# Fitting a minibinder to a squalene cyclase N-terminal domain-containing protein

How can one small binder serve both an oily surface and the charged groups beside it? This target, a squalene cyclase N-terminal domain-containing protein from a marine sediment metagenome, posed that problem with a patch of helical leucines bordered by acidic and basic residues. Leucines call for close nonpolar packing, while charges need suitably placed partners. All structures and binding outcomes here came from computation, not experiment.

Target sequence, possibly one domain of the protein: MKALLDLLTERQRQSGMWSADHDDGHTSQDWDRFIRCRLDEFYSDNPGGGTTPERRRRELMIHIAALALAALEADDRGGLAMRT

Starting 64-residue minibinder: QDADRLAVQDAIALLRFLPQEDAERIRARLTERLGPPPEEVAKATDPEEARRYYRAFVEVLREM

Modelled complex:
């Protein structure tokens, strides 16, 4: 259950930044762009000495999973997440 | 604000996307702690109830 706890932690961080109303206005292209931006940042950043490649990749996966969950929840609320 | 509602929605969403066996184990542990939960806690307007549900959910995940 550690993965689920890490996912919920990231969701709380995101929810402090973005409201449900804001999320509901995002289309599938917006959510794709958010995920793509996270991937681009991962491959362009030079990590400091405080982490390992495996930990950095796990954090990336958590961020992407949290974005996907937010999109599904926005769709459940009737938002635009599944619209092109 | 709606932070408490979003936290509960996150918890409920996880239950719907987990394998049924895992979701059933989590629901059983939540029922032991809180009694039968409302089916739509994410729509609850009581912030204290929402925080109580979310805390219990996190504690159950930590125990599993």
């Amino acid at each position: 259950m550690k993965a689920l706890l890490d996912l919920l932690t990231e969701r709380q961080r995101q929810s402090g930044m973005w409201s449900a109303d804001h999320d509901d206005g995002h289309t599938s292209q917006d959510w794709d762009r958010f995920i793509r931006c996270r991937l681009d940042e991962f491959y362009s950043d030079n990590p400091g000495g405080g982490t390992t490649p495996e930990r950095r990749r796990r954090e990336l996966m958590i961020h992407i999973a949290a974005l996907a969950l937010a999109a599904l929840e926005a769709d459940d609320r009737g938002g635009l997440a599944m619209r092109t | 604000q709606d932070a408490d509602r979003l936290a509960v929605q996150d918890a409920i969403a996880l239950l719907r996307f987990l394998p049924q066996e895992d979701a059933e184990r989590i629901r059983a542990r939540l029922t032991e702690r809180l009694g039968p939960p409302p089916e739509e806690v994410a729509k609850a307007t009581d912030p204290e109830e929402a925080r109580r549900y979310y805390r219990a959910f996190v504690e159950v995940l930590r125990e599993m």

Each variant was made by replacing binder residues in the best design so far, and was compared with that design.

## The leucine patch and its polar rim

When it came to Val58Leu, in helix 4, predicted binding got much worse. Valine had only grazed the target's Leu5 and Leu8. A longer side chain might have closed that gap, but the variant had no reliable docking arrangement, leaving the loss unexplained.

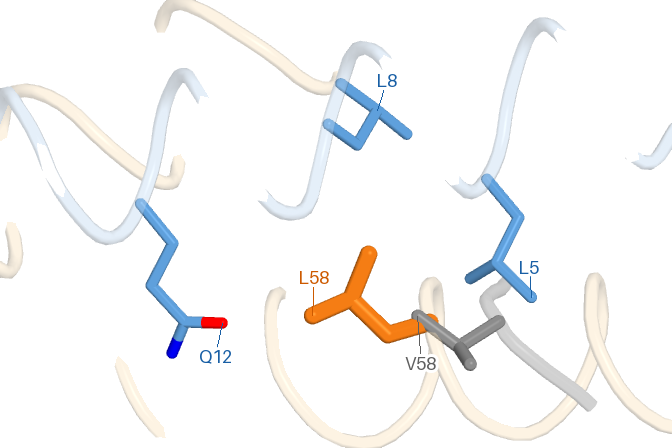
Val58Leu near target Leu5, Leu8 and Gln12, with the old side chain gray, the new one orange and target residues blue. Dashes in these pictures mark polar contacts in a single prediction; the discussion ignores those that don't recur across predictions.

When Leu6Arg was introduced in helix 1, the modelled complex was tighter. Leucine had rested against the target's Ala20. Arginine kept that contact, packed against Ser15, hydrogen-bonded to the Trp18 backbone and formed a salt bridge with Asp23. These gains apparently outweighed repulsion from the target's Arg11 and the loss of binder Gln9's hydrogen bond to target Arg77. The replacement was kept.

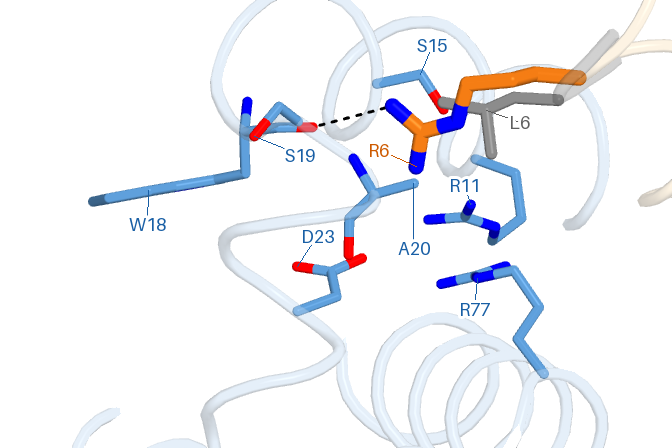
Leu6Arg among target Arg11, Ser15, Trp18, Ala20 and Asp23.

Ala13Arg, Phe57Met and Leu61Val together gave far weaker computed binding. Ala13, in helix 1, had sat against the target's Glu73, while in helix 4 Phe57 had covered Leu8, and Leu61 had met Met1, Leu4 and Leu5. No dependable complex emerged. Crowding by arginine or thinner nonpolar packing could have been responsible.

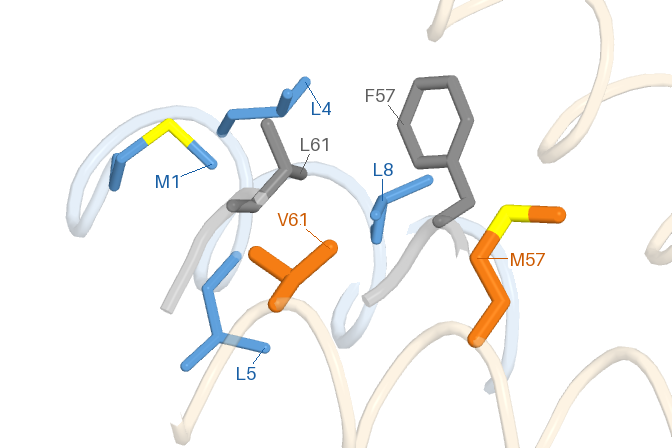
Leu61Val and Phe57Met beside target Met1, Leu4, Leu5 and Leu8.

The likely result of Leu14Phe with Leu61Ile was much worse binding. Leu14, in helix 1, had lain against the target's Leu4 and Leu8, adjoining the surface covered by Leu61. Both replacements stayed hydrophobic, yet placement on the target became uncertain, suggesting that shape mattered as well as oiliness.

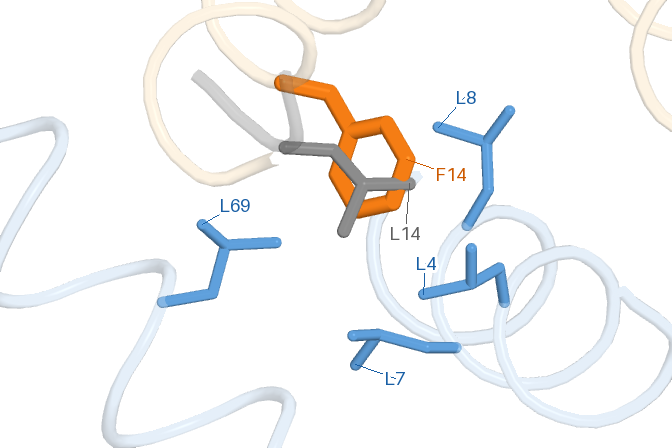
Leu14Phe near target Leu4, Leu7, Leu8 and Leu69.

In a fresh Val58Leu variant, now carrying Arg6, the binder's predicted hold was far weaker. Valine had packed against the target's Leu5 in this background, and leucine again left no trustworthy arrangement to inspect.

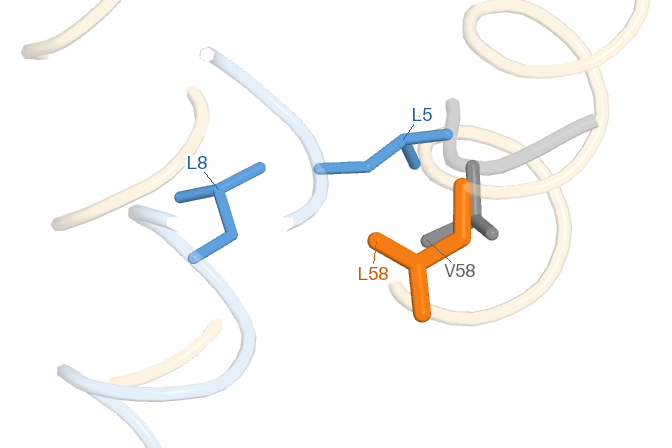
Val58Leu beside target Leu5 and Leu8.

## The charged flank of helix 1 and its nonpolar neighbors

Computation placed Asp10Glu with Ala13Val far below the best design so far. Asp10 had formed a salt bridge with the target's Arg11 while lying close to the like-charged Glu73, which Ala13 touched. Docking became unreliable. Perhaps a longer acid or a branched neighbor fitted poorly between these charges.

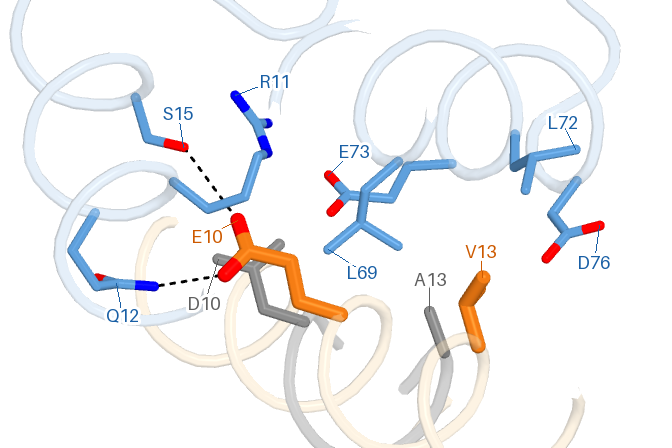
Asp10Glu and Ala13Val near target Arg11, Leu69, Glu73 and Asp76.

As for Ala11Glu, Leu61Met and Arg62Tyr, predicted binding fell sharply, with no credible bound position. Ala11, in helix 1, had brushed the target's Leu8, and Arg62 had joined Leu61 in helix 4 against Leu5. Putting a carboxylate beside leucine may have been costly, as may reshaping the other two side chains.

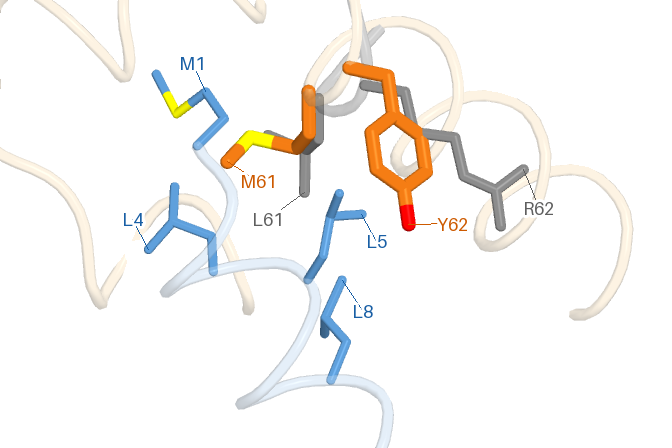
Leu61Met and Arg62Tyr, overlaid on the earlier design's pose, near target Met1, Leu4, Leu5 and Leu8.

With Gln1Met, Arg25Glu and Val58Leu introduced together, the modelled complex was tighter, and all were carried forward. Position 1, at the chain's start, and position 25, in helix 2, had no lasting target contact before or after. Leu58 reached the target's Leu8 as well as Leu5, a plausible packing gain. However, Val58Leu alone had twice fared badly, so any benefit seemed to depend on its companions, in a way the contacts did not explain.

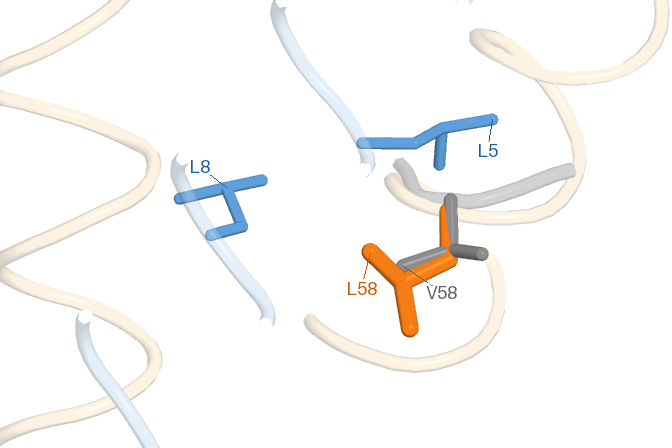
Val58Leu with target Leu5 and Leu8.

Far weaker binding was computed for Leu61Ile with Arg62Leu, and the binder's placement was uncertain. Both original residues had packed on the target's Leu5, arginine presumably through its hydrocarbon stem. Making this end of helix 4 more hydrophobic was evidently not enough to preserve the fit.

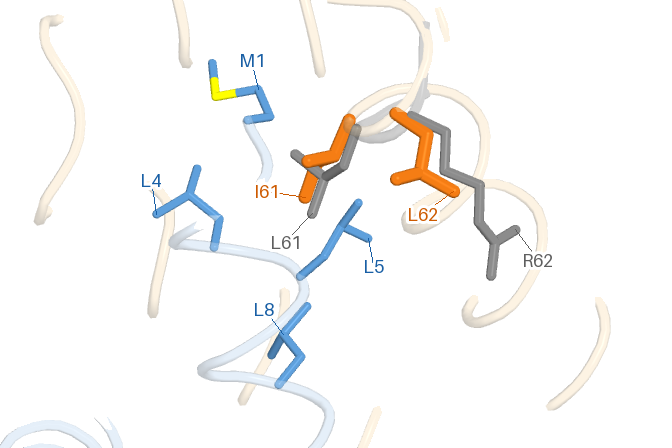
Leu61Ile and Arg62Leu, overlaid on the earlier design's pose, near target Met1, Leu4, Leu5 and Leu8.

For Leu14Val, Gln20Pro and the reversion Leu58Val, the likely result was little change. Val14 still packed against the target's Leu4 and Leu8, Val58 merely skimmed Leu5, and position 20 in helix 2 stayed clear of the target. Binder Gln9 regained its hydrogen bond to Arg77, and Ala13 picked up Leu69. Gains and losses may have cancelled, and the variant was not kept.

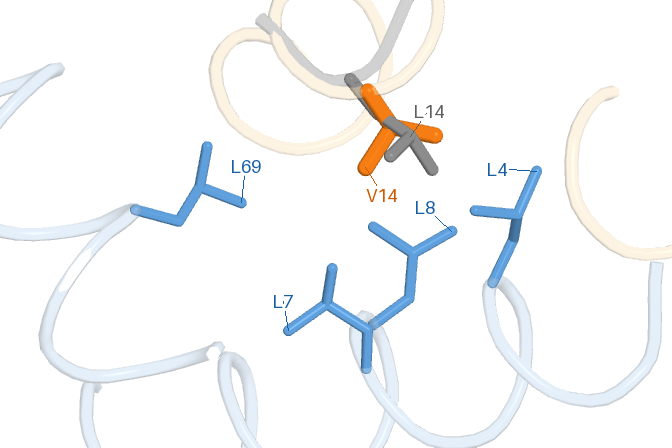
Leu14Val near target Leu4, Leu7, Leu8 and Leu69.

In the Ala7Asp, Leu18Glu and Leu58Phe variant, the predicted hold was far weaker. Ala7, in helix 1, had grazed the target's Gln12, loop residue Leu18 had covered Leu4, and Leu58 had met Leu5 and Leu8. No convincing complex remained. A charge against Leu4 or a bulky ring at position 58 could each have disrupted packing.

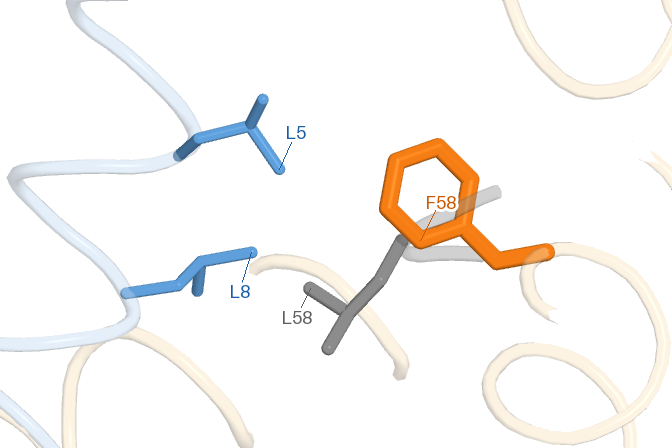
Leu58Phe, overlaid on the earlier design's pose, beside target Leu5 and Leu8.

Modelling ranked Asp10Asn with Arg62Glu well below the best design so far, without a dependable docking. Asparagine lacked the charge behind Asp10's salt bridge to the target's Arg11, while glutamate put a shorter, acidic side chain where Arg62 had lain along Leu5. Either could have contributed.

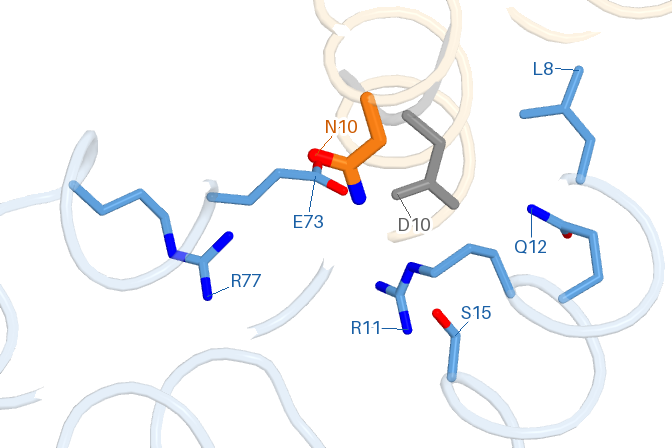
Asp10Asn, overlaid on the earlier design's pose, near target Arg11, Gln12 and Glu73.

When it came to Ala7Val, Gln9Arg and Tyr54Gly, predicted binding got much worse. Ala7 and helix 4's Tyr54 had flanked the target's Gln12, and helix 1's Gln9 had lightly touched Glu73 and Arg77. The bound arrangement became doubtful. Glycine removed an aromatic contact and tends to loosen helices, while arginine risked repulsion from Arg77.

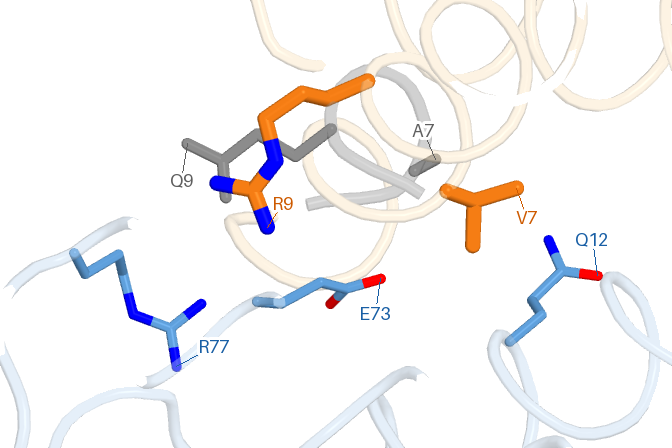
Gln9Arg and Ala7Val near target Gln12, Glu73 and Arg77.

## Outlying positions and the length of helix 1

When Ala3Pro was introduced, modelled binding was essentially no different, and the replacement was dropped. Neither residue made steady contact with the target. Proline is often tolerated in a helix's first turn, which may explain the neutral result.

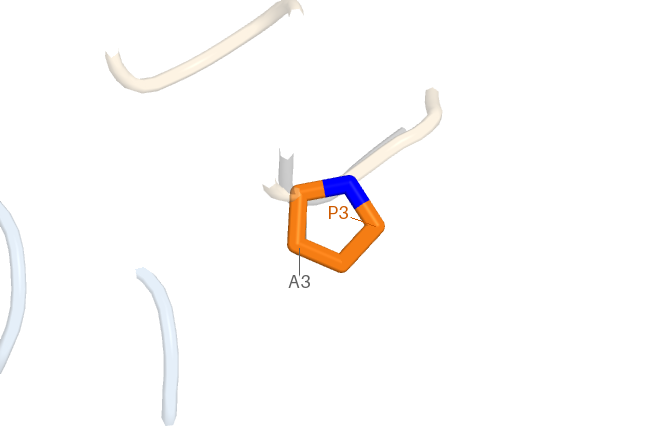
Ala3Pro, with no target residue close enough to be drawn.

Tighter binding was computed for Leu14Val with Pro37Ala, and both were kept. Leucine's packing on the target's Leu4 and Leu8 gave way to valine's light touches on Leu4, Leu7, Leu8 and Leu69. Loop position 37 stayed off the interface. Binder Gln9 recovered its hydrogen bond to Arg77, as in the earlier Val14 variant. The smaller residue may have let helix 1 settle differently, but neither replacement was tested alone.

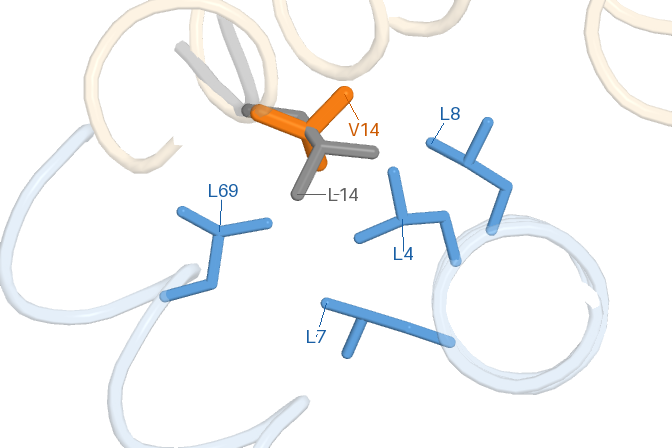
Leu14Val among target Leu4, Leu7, Leu8 and Leu69.

The likely result of Arg6Lys with Leu61Ile was much worse binding. Lysine hydrogen-bonded to the backbones of the target's Ser15 and Trp18, but lost arginine's Asp23 salt bridge and Ala20 packing. Ile61 retained leucine's partners, although binder Leu58 lost its packing on Leu5. Positive charge alone may have been insufficient at position 6, but isoleucine, present in other poor variants, was also suspect.

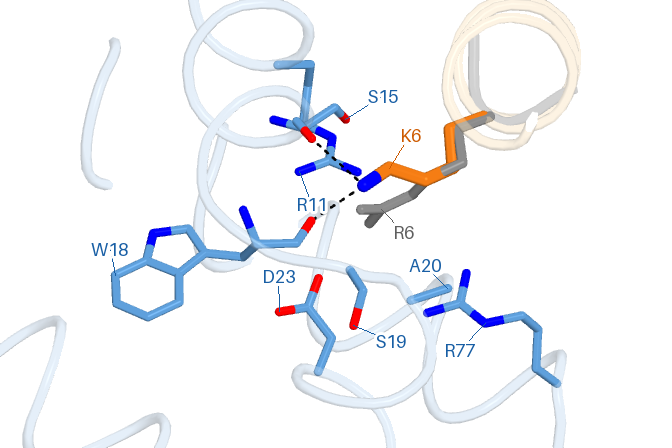
Arg6Lys near target Ser15, Trp18, Ala20 and Asp23.

In the Arg6Phe and Gln9His variant, the predicted hold was far weaker. Phenylalanine kept only the packing on the target's Ser15, giving up Trp18, Ala20 and Asp23. Histidine lost the Arg77 hydrogen bond and just brushed Glu73. A new hydrogen bond from binder Asp10 to target Gln12 apparently could not compensate.

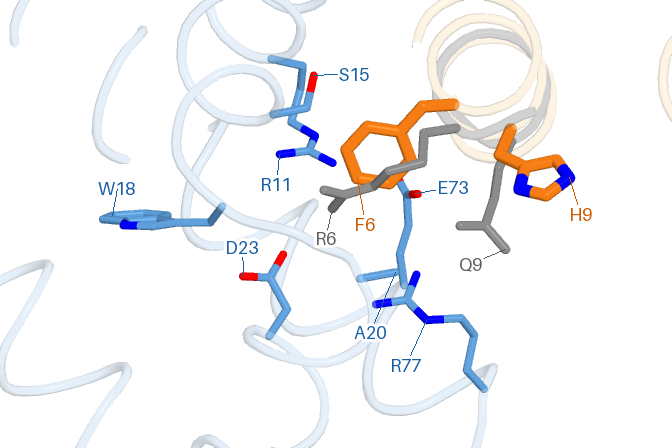
Arg6Phe and Gln9His near target Ser15, Trp18, Asp23, Glu73 and Arg77.

## The whole interface

The best design overall carried Gln1Met, Leu6Arg, Leu14Val, Arg25Glu, Pro37Ala and Val58Leu. It was predicted to bind far better than the starting design, with a confidently modelled interface.

Final sequence: MDADRRAVQDAIAVLRFLPQEDAEEIRARLTERLGPAPEEVAKATDPEEARRYYRAFLEVLREM

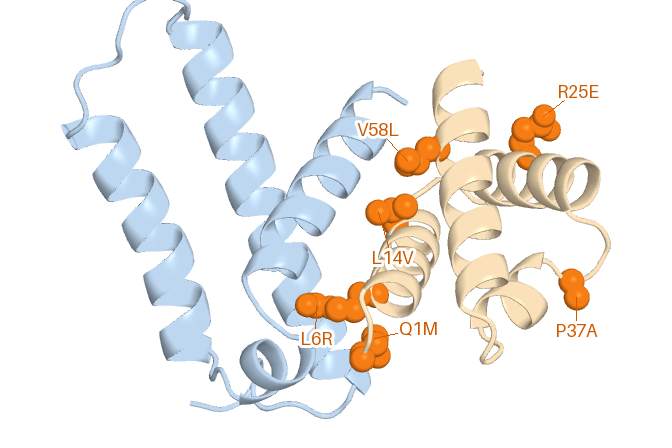
The final complex, with the target pale blue, the binder pale orange and side chains that differ from the start as orange spheres.

On the polar side, the predictions favored arginine at binder position 6, reaching the target's Asp23 and Trp18 backbone. This was the only gain traced to a single replacement. They also favored retaining Gln9 for the target's Arg77, Asp10 for Arg11 and a small Ala13 against Glu73. Binder Arg16 paired with Asp76 and Tyr54 packed on Gln12.

The target's Met1, Leu4, Leu5 and Leu8 were best served by closely fitted nonpolar side chains, namely Leu18, Phe57, Leu61 and Met64, supported by the stem of Arg62. Binder Phe17, never varied, covered Leu69 and Leu72. Val14 and Leu58 were favored only in particular combinations.

The predictions argued against acids facing the leucines, aromatic rings at positions 14 and 58, and disturbing Arg6, Asp10, Leu61 or Arg62, even with similar residues. These warnings came from combined replacements, so the cost of each alone remained uncertain.